Mutating a minibinder against a YbjN domain-containing protein

The target is a YbjN domain-containing protein from Rhodobacterales.

Target sequence: MALICAAPVAAQSADDILDGSDPGAILEIARGYGSAMLDVDGVGDPKISGRIDGQPYDVFFYGCDDGGRNCMSLQFTTWYIGTRPSAEVVSTWNDENRFGTAYIDRDGDLAVDMDVNLFGGVTRRNLDDTFDWWRVVLDEVRGDLVD

Starting binder sequence: MLNIEYDLIFLYENIDDYDFTDEDKKEILEEIKKKLKQFEKDIDKIDKSDKKEAFLLYSQFFDSVDELIEKKLKEKR

Co-folded model of the target and the binder:
Amino acid sequence: MALICAAPVAAQSADDILDGSDPGAILEIARGYGSAMLDVDGVGDPKISGRIDGQPYDVFFYGCDDGGRNCMSLQFTTWYIGTRPSAEVVSTWNDENRFGTAYIDRDGDLAVDMDVNLFGGVTRRNLDDTFDWWRVVLDEVRGDLVD
Amino acid sequence: MLNIEYDLIFLYENIDDYDFTDEDKKEILEEIKKKLKQFEKDIDKIDKSDKKEAFLLYSQFFDSVDELIEKKLKEKR
Repeated sequence: MALICAAPVAAQSADDILDGSDPGAILEIARGYGSAMLDVDGVGDPKISGRIDGQPYDVFFYGCDDGGRNCMSLQFTTWYIGTRPSAEVVSTWNDENRFGTAYIDRDGDLAVDMDVNLFGGVTRRNLDDTFDWWRVVLDEVRGDLVD
Repeated sequence: MLNIEYDLIFLYENIDDYDFTDEDKKEILEEIKKKLKQFEKDIDKIDKSDKKEAFLLYSQFFDSVDELIEKKLKEKR
């Protein structure tokens, strides 16, 4: 008697190696933290746009080949329109906090980013933890710099 | 890389967490499709190299979907 219902199921493993060649897998991780959509940026590279705890953010893919594929790194970024802490406050925050970098952009708005290297691959567990650190960065920025 | 249909499926699955009826889910999906169609028109009008302008349009779309879901939850109560 054949076991038709017992076909092997390939589970996503925390130890699977991911990189920028699979933006869909990265999107699946992002969707564990809130709504997220996969799109392309102004030069045709992948981009994820999402929200965590109500704060919008983008994940830009960098180091891509001409077809927008095999990207080697990510940059998480967000903006707080109309928020302008002093340069001294921003500098102190950067000295006291890890992972994220805050700055005042050309328009005078607070921006925060976090660069992530993917070259050589990372485990799914590592990349999930990277998203959790981004959540922590966003929470700390809101409490410390935005109110 | 843009896959609007998969994004709608994701939003659909999250709706199940709110214990909506099948009729409510269908109504919510129809409204999300309208919002997505408008968003597509808006995003087509901008230069995507302006990262902040694109960021704001995505933020507005996500906010609009959240407001729809919140409205539907309050109507159940």

All structures and binding effects here come from computation rather than measurement.

Step 1 makes K51→G + F55→L + L56→W, and ranks far worse than the starting binder, our initial reference. Binder K51 lay against target F60 and W79 and hydrogen-bonded to Y62, while F55 nestled among target P56, Y57, T78 and W79. L56 only grazed target I81. The variant has no reliable pose, but stripping contact from this aromatic patch is a plausible cause.

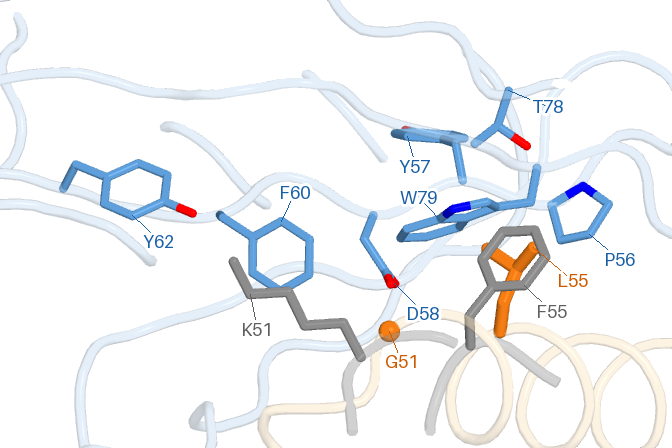
F55→L and K51→G, old side chains in gray and new in orange, with target residues including P56, F60, Y62 and W79 in blue. Throughout, dashed lines are the polar contacts of just the one model drawn; the text follows the consensus of the predictions, so the two can differ.

In step 2, K48→Q + Y58→A + F62→Y + D66→E underperforms in silico. Target D39 loses both its salt bridge with K48 and its hydrogen bond with Y58, and alanine hardly reaches target M37 and S49. The new tyrosine adds hydrogen bonds to the target backbone and E66 keeps the bridge to target R51, so the losses around D39 probably dominate.

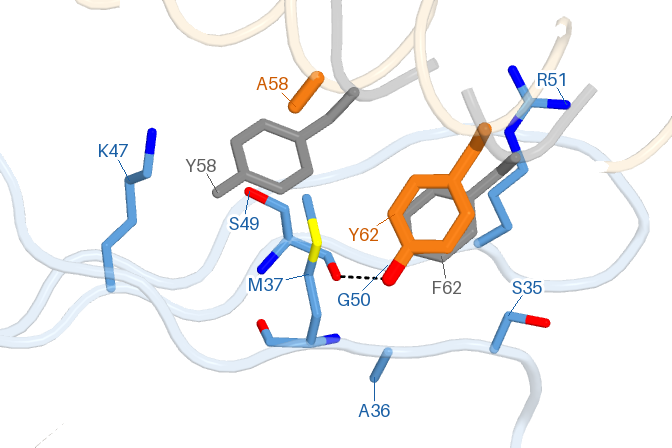
F62→Y and Y58→A beside target S35, M37, S49 and R51.

Step 3, I4→L + F10→Y + L11→K, ranks about level with the reference and is not kept. Binder position 10 lets go of target R31 and S35, while L4 finds target M37 and K11 finds target G34. These gains and losses along helix 1 may cancel.

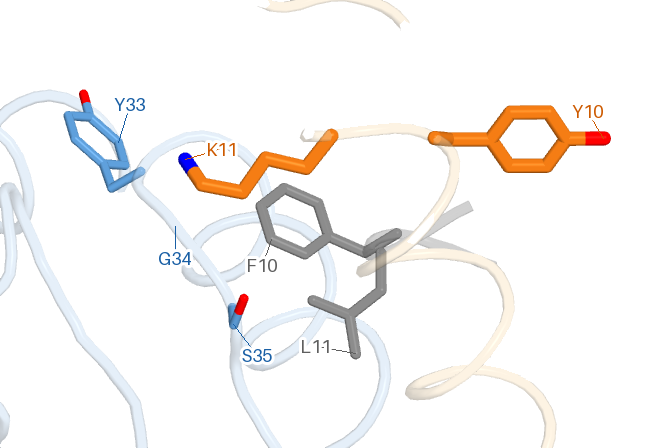
L11→K and F10→Y near target Y33, G34 and S35, with the old binder overlaid on the new pose.

F10→H + L56→M, step 4, is computed to be roughly neutral, so the reference stands. Histidine only brushes target R31, where phenylalanine rested on R31 and S35, and methionine settles against target I81. Either both changes are minor or they offset each other.

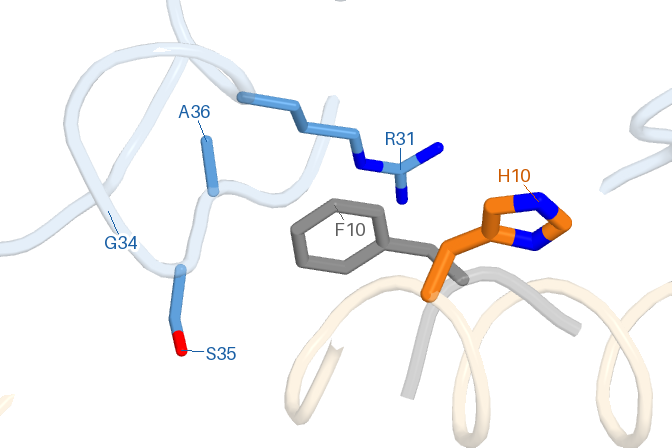
F10→H beside target R31, G34, S35 and A36.

With D7→N + A54→P + F61→Q, step 5 is far less likely to bind, by the model. Binder D7 had paired with target R31, and both D7 and F61 touched target M37. No trustworthy pose emerges. The lost charge and lost ring could each matter, and although A54 scarcely met the target, proline there may distort helix 3.

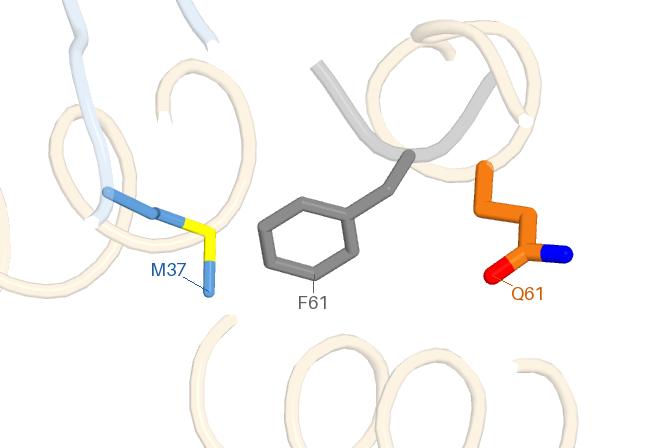
F61→Q beside target M37, with the variant overlaid on the earlier pose.

Step 6 makes M1→G + L11→F and ranks far better. Binder L11 only skimmed target S35, whereas F11 rests on target M37. Glycine sits lightly by target L38, D39 and V40, where methionine had no stable contact, and binder L2 now reaches M37 too. Fuller burial of that hydrophobic target side chain is a likely explanation, though neither mutation is tested alone. Both enter the new reference.

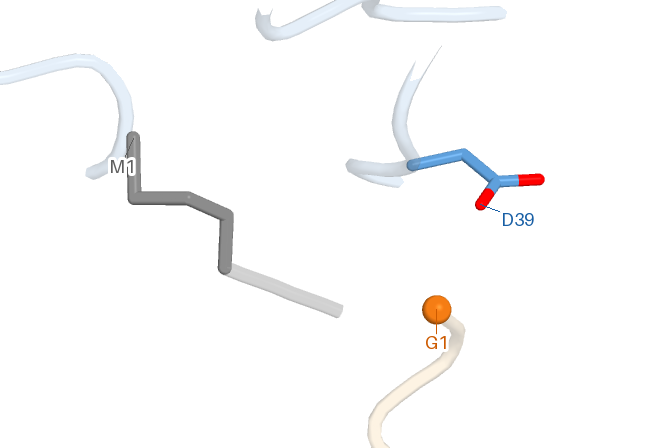
M1→G near target D39, with the old binder overlaid on the new pose.

Step 7, Y6→D + F10→V + K48→E + F61→W, is computed to be strongly unfavorable. The salt bridge from K48 to target D39 gives way to neighboring negative charges, which should repel. Binder position 6 also loses target L27 and E28, and F11 slips off target M37. V10 and W61 still touch the target.

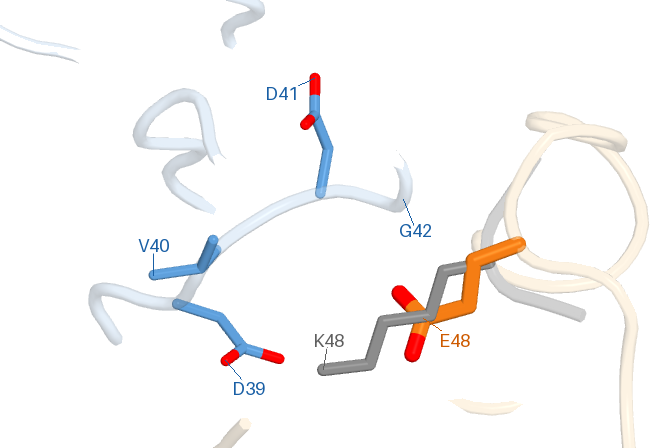
K48→E beside target D39, V40, D41 and G42.

In step 8, F10→H + L68→A underperforms badly in silico. Position 10 leaves target R31 and S35, and binder L2, D7 and F11 all leave target M37. Neither residue at 68 holds a target contact. Since histidine was tolerated in step 4, shrinking L68 may loosen the binder's own helical packing, though the contacts cannot establish this.

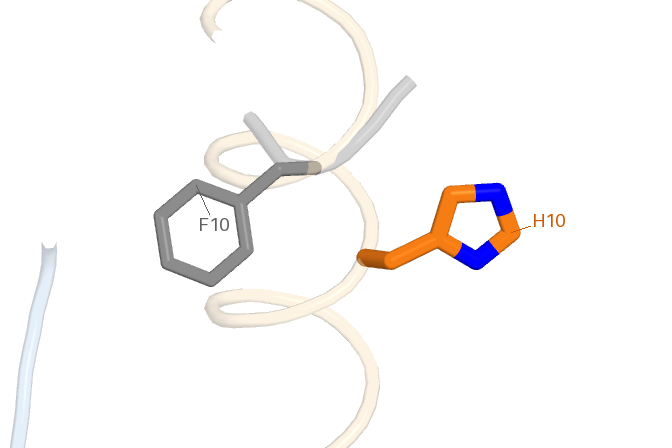
F10→H, with the old binder overlaid on the new pose.

D7→Q + Y12→F + K51→R ranks worse in step 9. Glutamine keeps a hydrogen bond to target R31 but gives up the charge pairing. The new arginine retains lysine's contacts and adds a hydrogen bond to target Q75, while position 12 stays off the interface. The missing salt bridge is the most visible suspect.

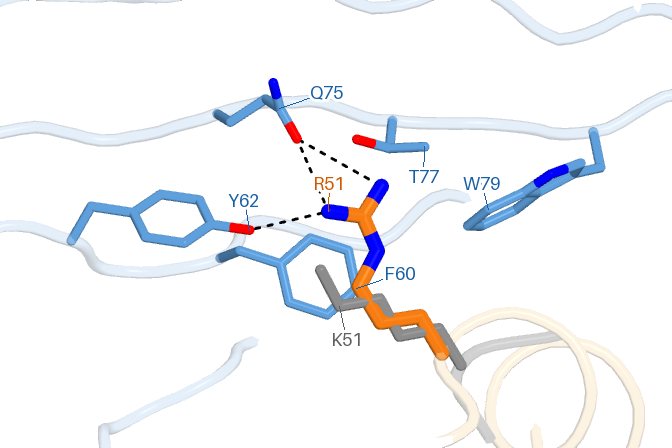
K51→R among target F60, Y62, Q75 and W79.

Step 10 combines G1→K + D7→W + F55→A + D63→R, and the model finds it much less likely to bind. It cannot be placed reliably on the target. Binder D7 and D63 had paired with target R31 and R51, respectively, and F55 had filled the space by target P56 and W79. Removing the acids or the ring could explain the drop, as could putting a positive charge near target R51.

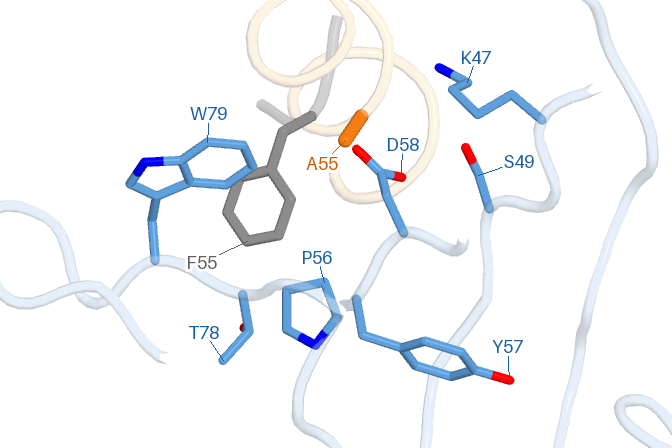
F55→A near target P56, Y57, T78 and W79, with the variant overlaid on the earlier pose.

Step 11, F11→G + L36→V + K52→R, ranks far worse. Arginine preserves lysine's salt bridges to target D105, D107 and D109. The smaller residues at 11 and 36, however, no longer reach target M37, and binder L2 and D7 lose it as well. Uncovering the methionine seems the likelier cost.

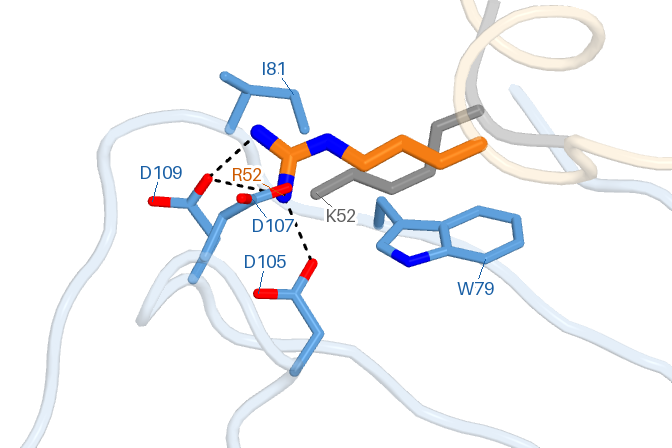
K52→R among target W79, I81, D105, D107 and D109.

For step 12, D7→P + Y12→R + Y58→R + S59→A is computed to be highly unfavorable. Proline removes the bridge to target R31 and may bend helix 1. Binder R58 pairs with target D39, but sits near the positive target K47 and lacks tyrosine's contact with M37. Alanine still touches target P56, as serine did.

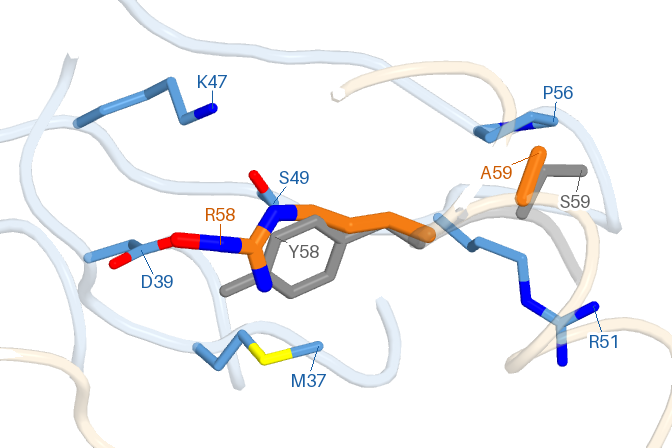
Y58→R and S59→A near target M37, D39, K47 and P56.

In step 13, L2→Y + F11→Y + N14→T + K51→V underperforms by a wide margin in silico. The binder adopts a different pose, with none of the new residues in stable contact. L2 and F11 had covered target M37, and K51 had reached target F60, Y62 and W79, so both patches may be disrupted at once.

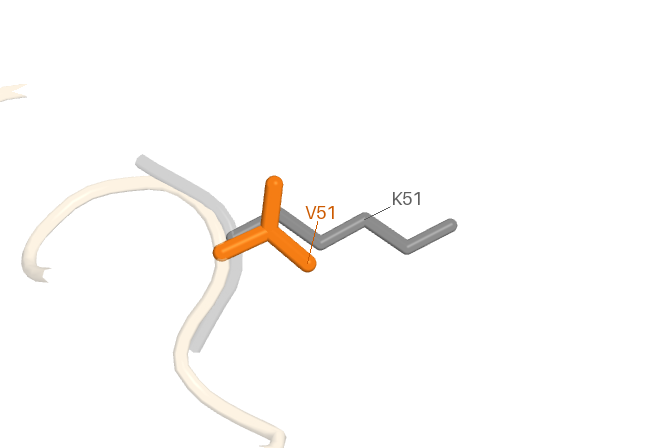
K51→V, with the old binder overlaid on the new pose.

Step 14, Y6→E + F10→H + N14→V, outperforms the reference in silico and replaces it. Position 6 trades contacts with target L27 and E28 for a salt bridge to target R31. H10 keeps phenylalanine's contacts and adds hydrogen bonds to R31 and the backbone of target A36, while position 14 stays peripheral. Polar partners seem to suit this arginine, although histidine made no such bonds in steps 4 and 8.

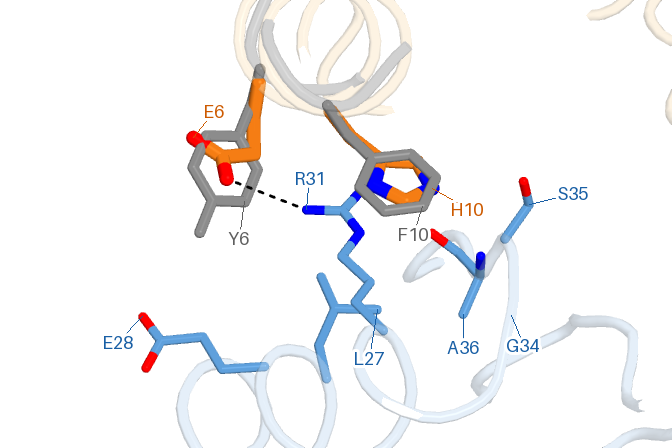
F10→H and Y6→E near target L27, E28, R31 and A36.

With G1→P + H10→F + K48→R + F55→Y, step 15 is more likely to bind, by the model, and becomes the reference. Binder R48 keeps the bridge to target D39 and now also lies against target V40, hydrogen-bonding to its backbone. P1 touches V40 too. Y55 adds hydrogen bonds to target Q55 and T78 and the backbone of P56 and W79. Together, these apparently outweigh the loss of histidine's hydrogen bonds.

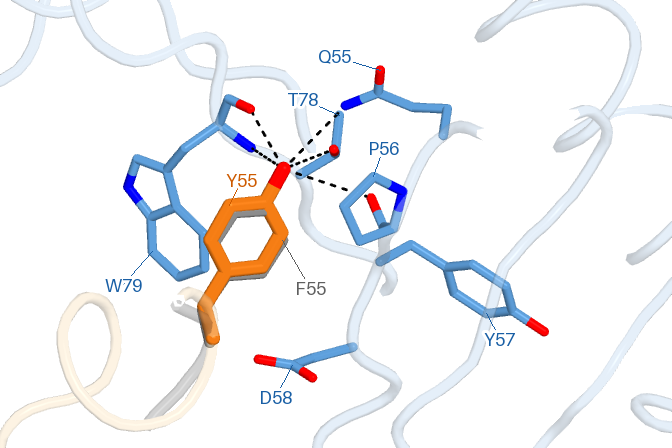
F55→Y among target Q55, P56, T78 and W79.

Step 16 makes F10→H + Y55→F + Y58→F and ranks about the same, leaving the reference in place. Both former tyrosines keep their rings against the target but lose their hydrogen bonds, while histidine gains one to target R31. Unless that compensates, the rings appear to matter more than the hydroxyls.

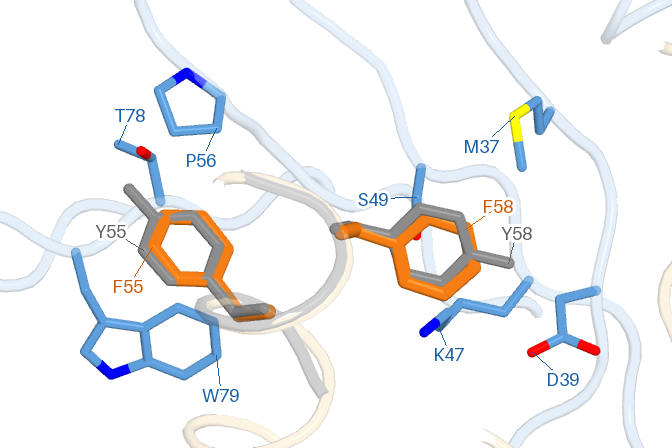
Y55→F and Y58→F near target M37, D39, P56 and W79.

P1→G + Y55→F, step 17, makes little difference in silico and is not kept. Glycine swaps contact with target V40 for a backbone hydrogen bond to target D39, and phenylalanine again fills tyrosine's place without its hydrogen bonds. With step 16, this points toward K48→R as a contributor in step 15, though no variant isolates it.

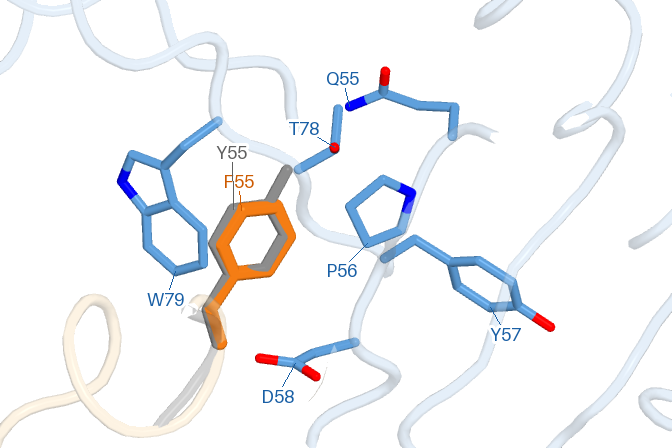
Y55→F among target Q55, P56, Y57, T78 and W79.

In step 18, E13→S + L56→F + F61→D ranks far worse. No dependable pose is found. Binder E13 and L56 had little or no target contact, but F61 lay on target M37, a setting where a charge is probably costly. Step 5 also put a polar residue at 61 and fared similarly, again alongside other mutations.

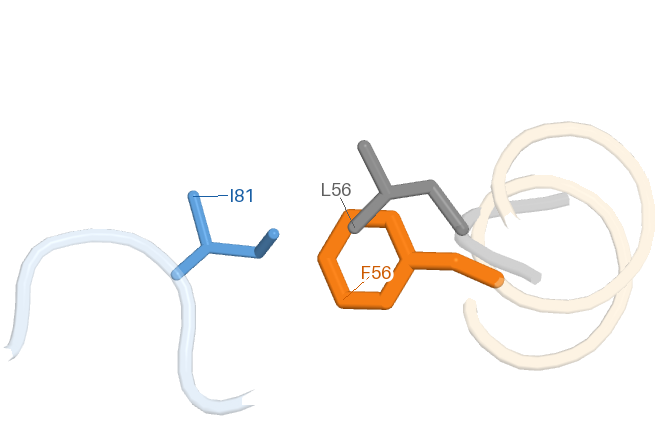
L56→F beside target I81, with the variant overlaid on the earlier pose.

The best design overall comes from step 15. It carries M1→P + Y6→E + L11→F + N14→V + K48→R + F55→Y, ranks far better than the start, and has a confidently predicted interface.

Final binder sequence: PLNIEEDLIFFYEVIDDYDFTDEDKKEILEEIKKKLKQFEKDIDKIDRSDKKEAYLLYSQFFDSVDELIEKKLKEKR

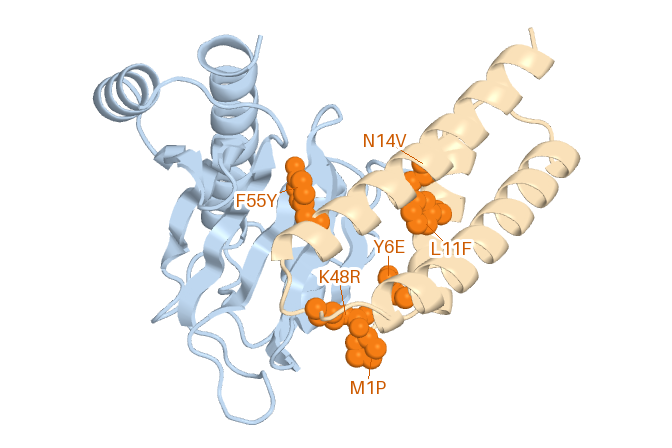
The final complex, with the target in pale blue, the binder in pale orange and side chains that differ from the start as orange spheres.

The predictions favor a binder that surrounds target M37 with hydrophobic side chains: leucines at 2 and 36, and aromatic rings at 11, 58, 61 and 62. At the patch around target W79, they favor phenylalanine or tyrosine at binder position 55 and a long side chain such as lysine at 51.

Around these patches, the favored designs match the target's charges. Binder acids at 6 and 7 face target R31, and those at 63 and 66 face target R51. A positive residue at 48 meets target D39, and another at 52 meets target D105, D107 and D109.

Because mutations came in groups, the warnings are inferences. The predictions argue against shrinking the residues that cover either patch, making position 61 polar, removing the acid at 7, putting an acid at 48, and placing proline within a helix.